Target, a cell division protein (possibly a single domain of it): MPTIKLTTFISSSQEIVFDLSRSIDLHKISTQKTNEEAIAGITTGLINLEESVTWRAKHFGIYQKLTSKITAFERPHSFIDEMVKGAFKSFKHQHIFKKTENLIEMIDIFEYKSPLGIFGKLADTIFLEIYMTNLLKERNQIIKEFAESDKWKIILKEDLYK

Starting design, a 93-residue minibinder: EKKEEALKAFLELVEKIKEKTKAPSTLKQFAPYLYQFKSGDYTLYFNPERGLMYVEGKKPFPFNFGPNEKYSYKFKIDKNGKVDFIIIKKLKQ

The two are predicted to dock like this:
């Protein structure tokens, strides 16, 4: 079962980084290349425990749907989303936020099983892993840019953060 | 009221830029509170509910206008039809 682990260091507060990471609206901004739309569930704002969202996105020229649900949530330290329905056999995405002296260490652990036998060849499995890794890196770069600038204030209510 | 005036001013700015530029431009609404306008190298994020705008491009600009602050916009299109600059100024009130 492929596992993708990414670490991103962000000069911001733990709460800002945590909440940007669960913002449906920031996700839409970070995935514009795939025309990702939130079409069901929580379609705007911040997603919380037991809530779900259905995404429709274009991958490899084909629109696909994926529903994920928040199954664990401990603000501002971690949350987990898991696939309820989609092209994967399964996935689990752990989001971990560790406060260091000057930075937030944002850790993503994404575990998945190949879609429904489509990737029966080793080369196709490696291609999917590289593709998913690049998508996650692009997402994480946008979170970093918003958190380290004043852009986060457009999405989050500034009064709620220190 | 002031939210409606701010949104109207933002949309008028976007339309004026779209009319003058030859660069690809998009306007998207990601939430009731969140607009994004892109033209060439410039990106504007606008929150009409709080009267906040962020302008990203070749030159840095002020981004935060409080609910009772007034502002003006200026922009210029270069000889190649691209946005040269967008300037947003707080008016002293």
């Amino acid at each position: 079962m492929p596992t993708i682990k990414l670490t991103t260091f962000i000069s911001s507060s733990q709460e800002i980084v945590f909440d940007l990471s669960r913002s449906i609206d920031l996700h839409k901004i970070s995935t514009q290349k795939t025309n990702e739309e939130a079409i069901a569930g929580i379609t705007t704002g911040l997603i919380n425990l037991e809530e779900s969202v259905t995404w429709r996105a274009k991958h490899f020229g084909i629109y696909q749907k994926l529903t994920s649900k928040i199954t664990a949530f401990e603000r501002p330290h971690s949350f987990i989303d898991e696939m309820v329905k989609g092209a994967f056999k399964s996935f689990k995405h752990q989001h971990i936020f560790k406060k260091t002296e000057n930075l937030i260490e944002m850790i993503d652990i994404f575990e998945y099983k190949s879609p429904l036998g489509i990737f029966g060849k080793l080369a196709d499995t490696i291609f999917l892993e590289i593709y998913m890794t690049n998508l996650l890196k692009e997402r994480n770069q946008i979170i970093k840019e918003f958190a380290e600038s004043d852009k986060w204030k457009i999405i989050l209510k500034e009064d709620l953060y220190k | 009221e002031k939210k409606e005036e701010a949104l109207k001013a933002f949309l008028e700015l976007v339309e004026k830029i779209k009319e003058k530029t030859k660069a690809p431009s998009t306007l998207k609404q990601f939430a009731p509170y969140l607009y994004q306008f892109k033209s060439g190298d410039y990106t504007l994020y606008f929150n009409p509910e709080r009267g906040l705008m962020y302008v990203e491009g070749k030159k840095p600009f002020p981004f935060n206008f409080g609910p009772n602050e007034k502002y003006s916009y200026k922009f210029k299109i270069d000889k190649n039809g691209k946005v040269d600059f967008i300037i947003i100024k707080k008016l002293k009130q």

The site is largely helical and combines two stretches of the target, one around D25, K28, I29 and Q32, the other running from about F146 to E158. Its hydrophobic residues, including I29, F146, I154 and I155, lie among many charged ones. All structures and outcomes here come from computer modelling, so they are plausible predictions that no measurement has confirmed.

The starting binder meets this surface with strands and loops. Its F30 and Y33 engage the first stretch, its L34, N47, R50, Y54 and E56 engage the second, and its Y45 spans the two. Each mutant is made from, and compared with, the best design so far, called the baseline. Swaps are always in the binder.

The mutant with S25→T and Y73→F is predicted to bind more tightly than the starting design. Neither position, in strands 1 and 6 respectively, keeps a steady contact with the target before or after. Elsewhere, binder E56 now packs against target K151, but also comes near the like charge of target E145. Threonine generally suits strands better than serine, though the contacts don't explain the gain or show which swap matters. Both enter the baseline.

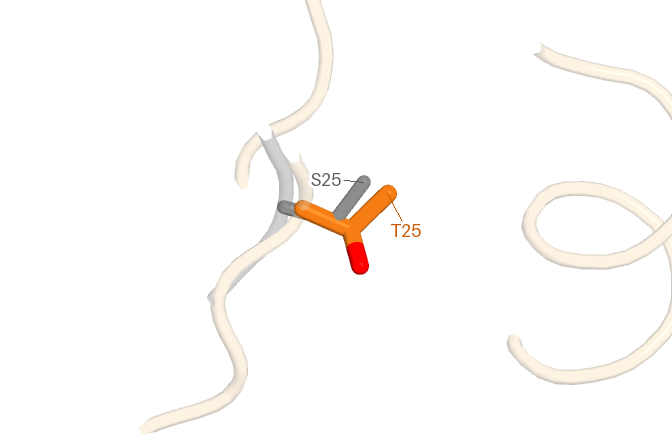
The S25→T swap, with no target residue near enough to draw; close-ups show the old side chain in gray, the new one in orange and target residues in blue. The close-ups each come from a single predicted structure, whose polar contacts are dashed; the text goes by what most predictions agree on, which may be fewer bonds.

Swapping Y54→I and N64→Y together is predicted to boost binding. In strand 4, Y54 lies against target D150, K151 and I154, and the smaller isoleucine retains K151 and I154. In strand 5, N64 has no lasting partner, whereas the longer tyrosine reaches target E158 with a hydrogen bond. Binder L34 shifts from target I155 to I154, binder N47 trades its hydrogen bond to I154 for packing, and binder P60 settles against target K151. The new bond, a better fit around position 54 or both may be responsible, and both swaps are carried forward.

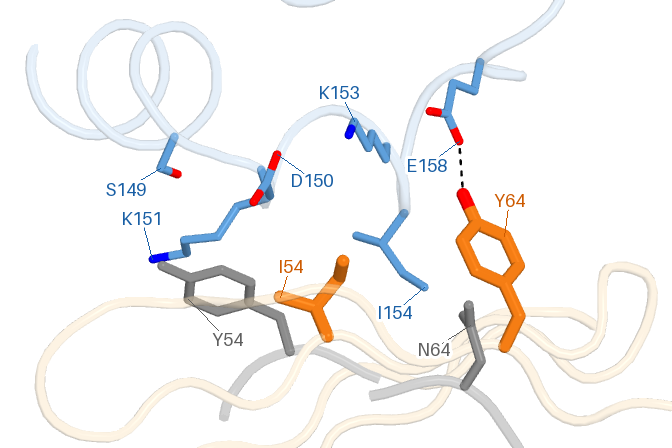
Y54→I and N64→Y, with target residues including D150, K151, I154 and E158.

With A31→S and Y45→E, predicted binding is greatly reduced. In the baseline, A31 in strand 1 rests on target T44, and Y45 in strand 3 sits among target I29, F146, K151 and I154. The mutant cannot be placed reliably on the target. Burying a carboxylate in the mostly hydrophobic home of an aromatic ring is the likelier problem, although the serine may contribute.

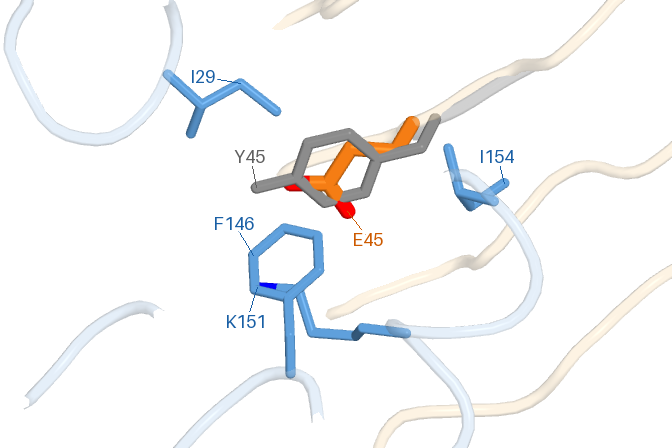
Y45→E among target I29, F146, K151 and I154.

A pair of loop swaps, R50→E and P60→D, ranks far lower than the baseline. R50 donates hydrogen bonds to the backbone of target K153 and L156; glutamate cannot do this and only grazes target K153 and K157. The aspartate gives up the packing of P60 against target K151, and binder A31, Y33 and P62 also lose contacts. Nearby target lysines are evidently not enough to make this pair of acids a good fit.

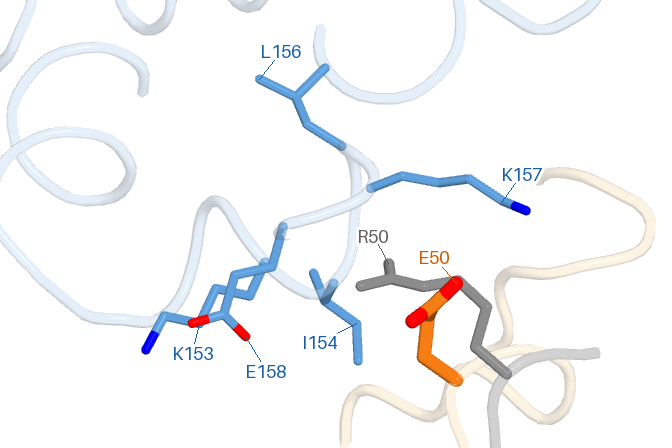
R50→E beside target K153, I154, L156, K157 and E158.

Combining Y33→F with L34→F is predicted to be very harmful. The loop residue Y33 hydrogen bonds to target D25 and the backbone of target G45, while phenylalanine, lacking the hydroxyl, keeps only the packing on D25. In strand 2, F34 adds target I29 and I155 to the D25 and I154 that leucine touches, but binder A31, P60 and P62 lose their packing. The missing hydroxyl, a bulkier residue 34 that shifts the binder, or both could outweigh the added hydrophobic contact.

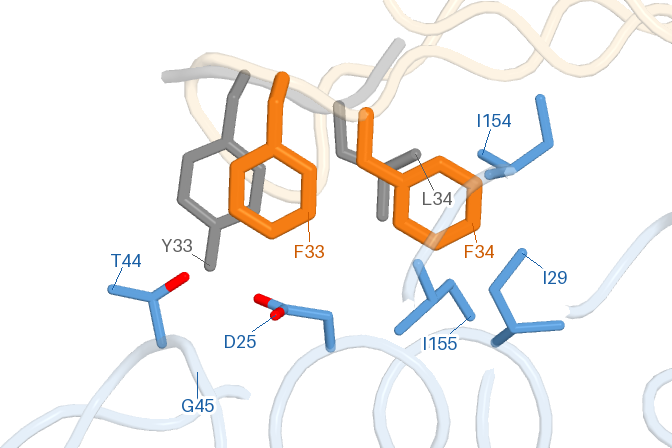
Y33→F and L34→F, with target D25, I29, T44, G45, I154 and I155.

The single swap N80→K is predicted to diminish binding. This loop position has no steady contact with the target as either asparagine or lysine, so the contacts offer no explanation. An effect on the loop's shape or the binder's overall charge is possible, and N80 stays.

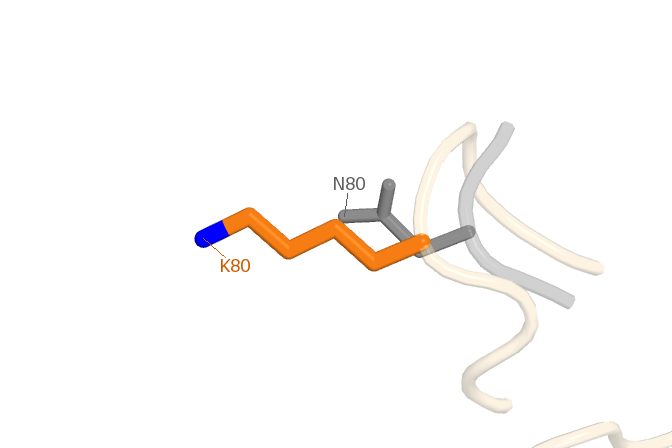
N80→K, with no target residue close enough to be drawn.

The mutant carrying L34→Y and L52→M is predicted to bind much more weakly. The baseline leucines both lean on target I154, with L34 also touching target D25, and L52, in strand 4, also touching target K153. After the swaps, no trustworthy bound arrangement emerges. As with phenylalanine, a ring at 34 may be too large, but it again arrives with another change, here a more flexible methionine.

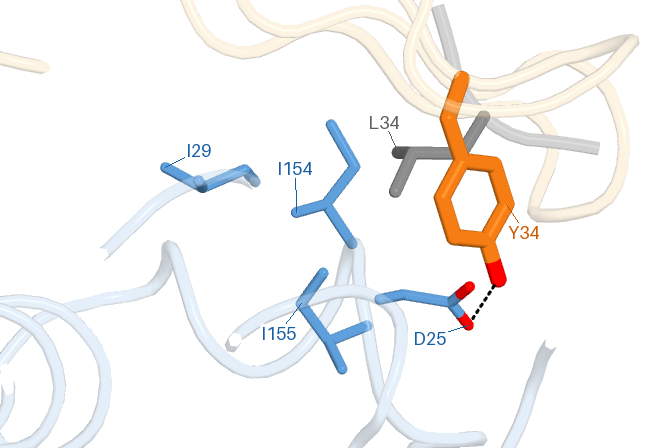
L34→Y next to target D25, I29, I154 and I155.

Predicted binding is reduced by L52→I together with I54→Y, which restores the starting tyrosine. I52 touches the same target residues as leucine, K153 and I154, and Y54 regains target D150. Other features of the starting interface return too: binder L34 moves back to target I155, binder N47 hydrogen bonds to the backbone of target I154, and binder P60 leaves target K151. This is consistent with isoleucine suiting position 54 better, although the altered branching at 52 could also be the cost.

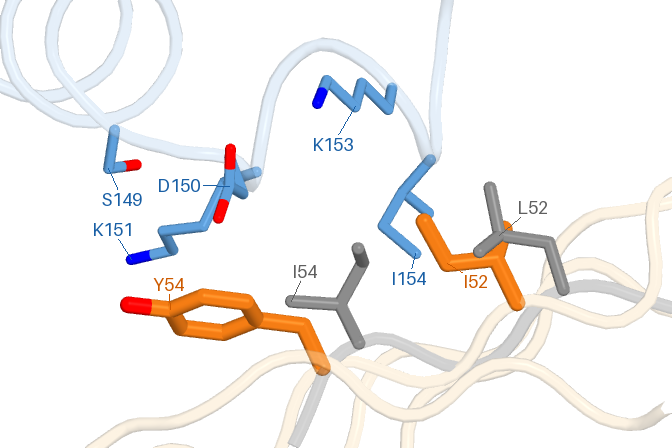
L52→I and I54→Y facing target S149, D150, K151, K153 and I154.

Introducing F30→Y and N47→Y is predicted to diminish binding sharply. In the baseline, F30 in strand 1 lies against target K28, I29 and Q32 and makes a backbone hydrogen bond to that K28, while N47 in strand 3 touches target I154. The mutant's position on the target is too uncertain to read contacts from. The added hydroxyl at 30 or the much larger side chain at 47 may be hard to accommodate.

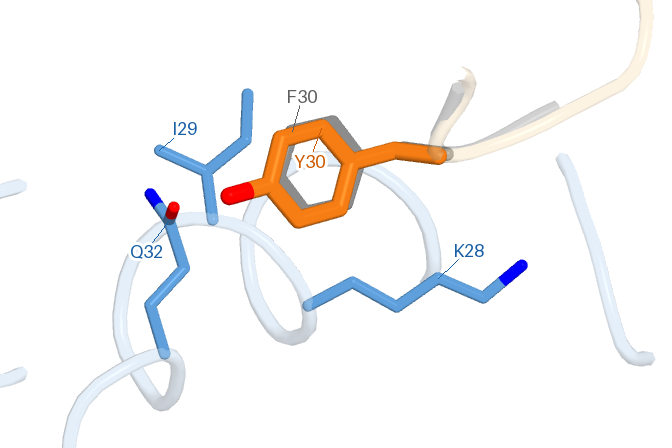
F30→Y, laid onto the baseline's pose, with target K28, I29 and Q32.

On its own, K38→S ranks far lower. Binder K38, in strand 2, only brushes target Q32, yet with serine there the model finds no dependable way to seat the binder. So light a contact doesn't explain so large a drop. The long lysine side chain may instead support the binder's own sheet or its charge balance.

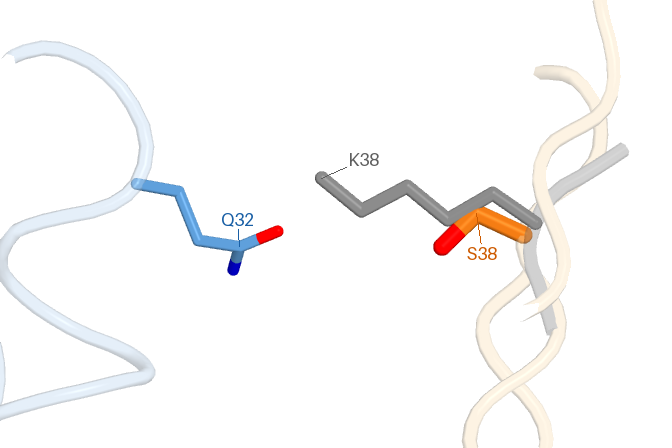
K38→S, overlaid on the baseline's pose, near target Q32.

Together, K28→F and P32→L are predicted to be strongly harmful. Binder K28, in strand 1, hydrogen bonds to target Q32, and binder P32, in the following loop, makes glancing contact with target T44. No convincing complex is obtained for the mutant. Phenylalanine cannot supply the lysine's hydrogen bond, and losing the proline may loosen the loop that presents binder Y33, but the two effects cannot be separated.

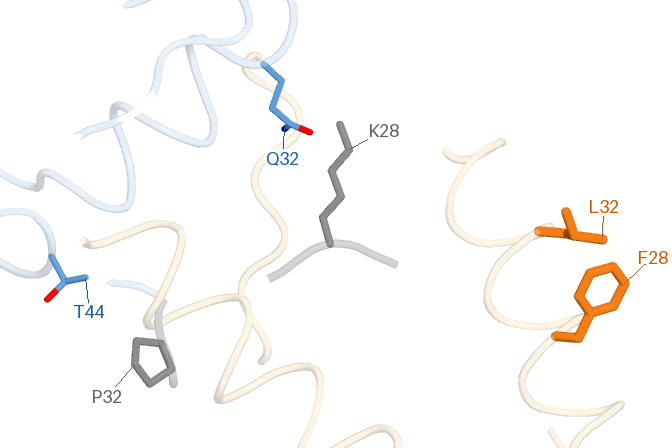
K28→F and P32→L, placed on the baseline's pose, with target Q32 and T44.

When M53→L accompanies I54→Y, predicted binding is much reduced. Position 53, in strand 4, has no steady target contact with either side chain. Y54 again adds target D150, but the other side of the interface suffers: binder K28 and Y33 lose their hydrogen bonds to target Q32 and G45, and binder A31 leaves target T44. The tyrosine is once more under suspicion, and leucine at 53 may also alter packing within the binder.

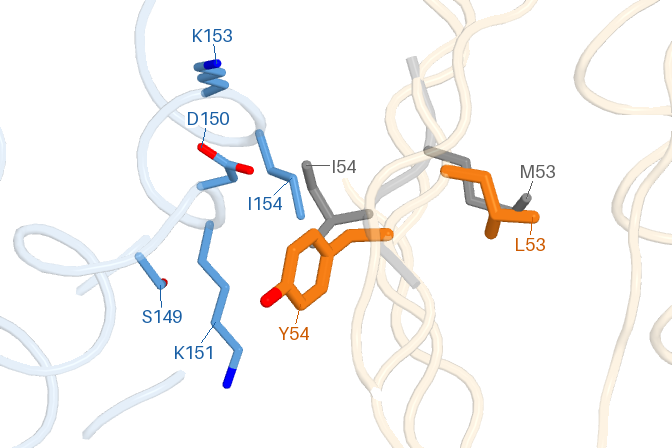
M53→L and I54→Y, with target S149, D150, K151, K153 and I154.

The F30→L mutant is predicted to bind far more weakly. Leucine preserves the backbone hydrogen bond to target K28 and the contact with target I29, but no longer packs against target K28 or Q32. The neighbours are affected too, as binder K28 loses its bond to target Q32, and binder A31 and Y33 stop packing on target T44 and D25. Hydrophobicity alone seems insufficient here; the broad, flat ring probably helps seat this whole segment.

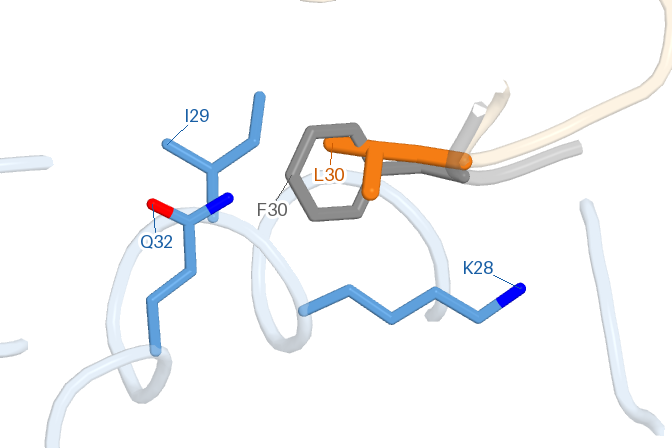
F30→L against target K28, I29 and Q32.

A large loss of binding is predicted for E56→N. The glutamate, in strand 4, lies along target K151 and forms a salt bridge with it. Asparagine is shorter and uncharged, and the mutant has no reliable placement on the target. Since this is the only swap, the result points to the charge pair as an important anchor.

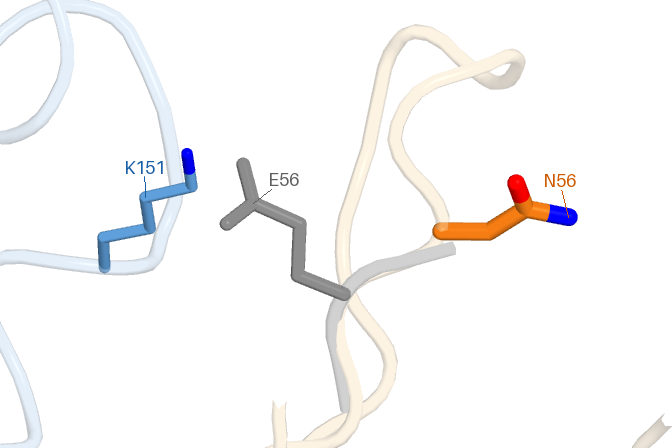
E56→N beside target K151.

Made alone, F30→Y ranks lower than the baseline. Tyrosine retains the backbone hydrogen bond and the packing on target K28 and I29, but target Q32 loses both its contact with the ring and its hydrogen bond from binder K28. Keeping a ring costs less than changing to leucine, though the hydroxyl appears to disturb the fit around Q32. The drop is also milder than when N47→Y is included, suggesting that the tyrosine at 47 does harm of its own.

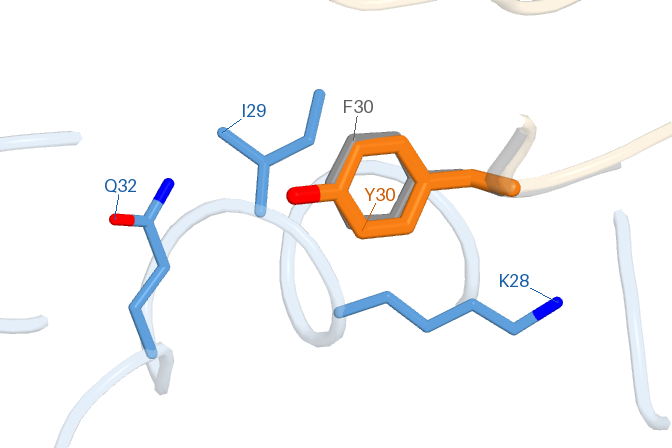
F30→Y with target K28, I29 and Q32.

The swap Y33→D is predicted to diminish binding severely. It removes the ring that rests on target D25 and the hydroxyl suited to bonding with target D25 and G45, and the binder can no longer be positioned with confidence. Aspartate probably compounds those losses by placing a negative charge near the acidic D25.

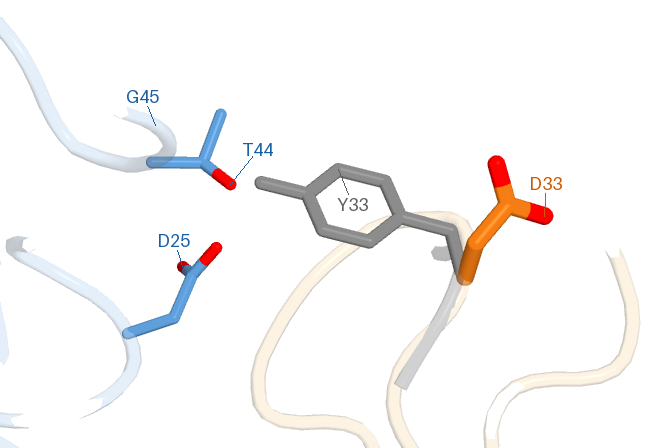
Y33→D near target D25, T44 and G45.

With K28→L and P62→A, the design ranks much lower. Leucine cannot make the lysine's hydrogen bond and only skims target Q32, while alanine in strand 5 loses the proline's contact with target D150. Binder A31, Y45 and P60 also come away from target T44, I29 and K151 respectively. Both stretches of the site lose contacts, so either swap could be responsible.

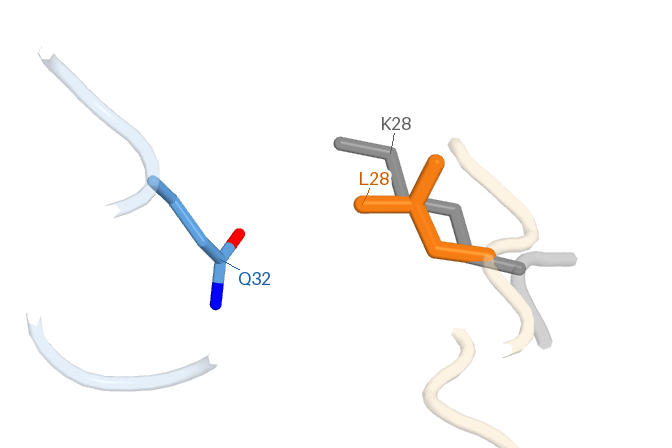
Binder K28→L next to target Q32.

Predicted binding is improved by R50→H. Arginine hydrogen bonds to the backbone of target K153 and L156; histidine keeps the bond to K153 and packs against target L156 and K157. A compact ring that can still donate a hydrogen bond seems to suit this spot, offering something glutamate could not. Binder N47 also regains its bond to the backbone of target I154, but that bond appears in several lower-ranked mutants and is unlikely to explain the gain alone. H50 joins the baseline.

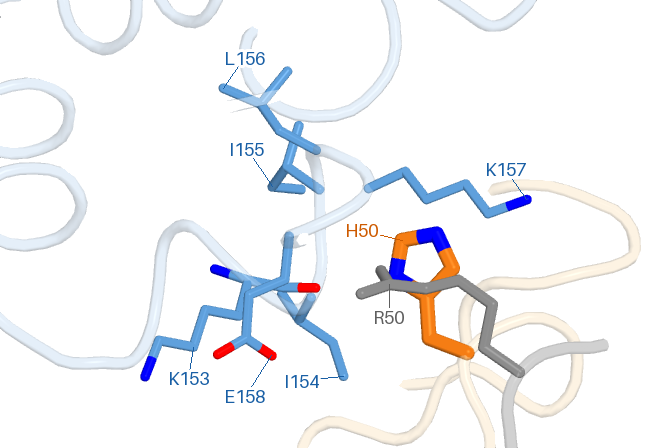
R50→H alongside target residues K153 to E158.

The best design overall carries S25→T, R50→H, Y54→I, N64→Y and Y73→F. It ranks far higher than the starting design, and its interface is predicted with confidence.

Final design: EKKEEALKAFLELVEKIKEKTKAPTTLKQFAPYLYQFKSGDYTLYFNPEHGLMIVEGKKPFPFYFGPNEKYSFKFKIDKNGKVDFIIIKKLKQ

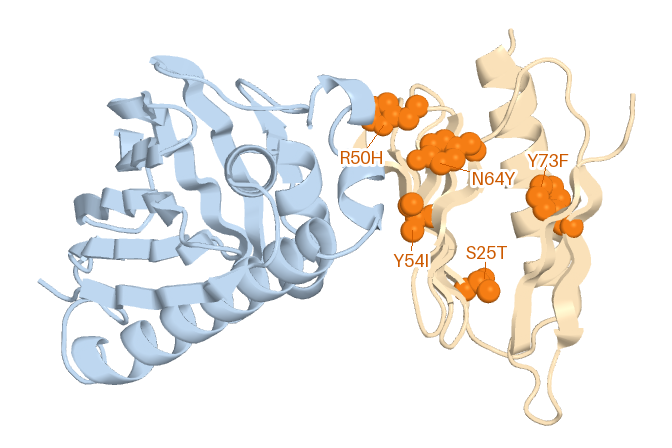
The whole final complex, with the target in pale blue, the binder in pale orange and the side chains that differ from the start as orange spheres.

Against this target, the predictions favor closely fitted hydrophobic contact bordered by specific polar bonds. Binder Y45 covers target I29, F146 and I154, and the aliphatic binder residues L34, L52 and I54 gather around that same target isoleucine, along with the small, polar N47. The evidence for these positions comes from paired swaps, but it argues against an acid at 45 and against aromatic rings at 34, 47 and 54.

On the first stretch of the site, the predictions favor phenylalanine at binder position 30 over tyrosine, and by a wide margin over leucine. They also favor tyrosine at 33, which both packs and hydrogen bonds at target D25, and probably a donor such as lysine at 28 for target Q32. On the second stretch, they favor glutamate at 56 to pair with target K151, and histidine at 50 to bond with the target backbone while packing beside it. Binder Y64, reaching target E158, may help as well.

The modelled results give no support to adding acids simply because the target has lysines nearby, or to replacing binder prolines 32, 60 and 62, though none of those changes is tested alone. They also favor keeping binder K38 and N80, where swaps reduce predicted binding even though these residues have little or no contact with the target.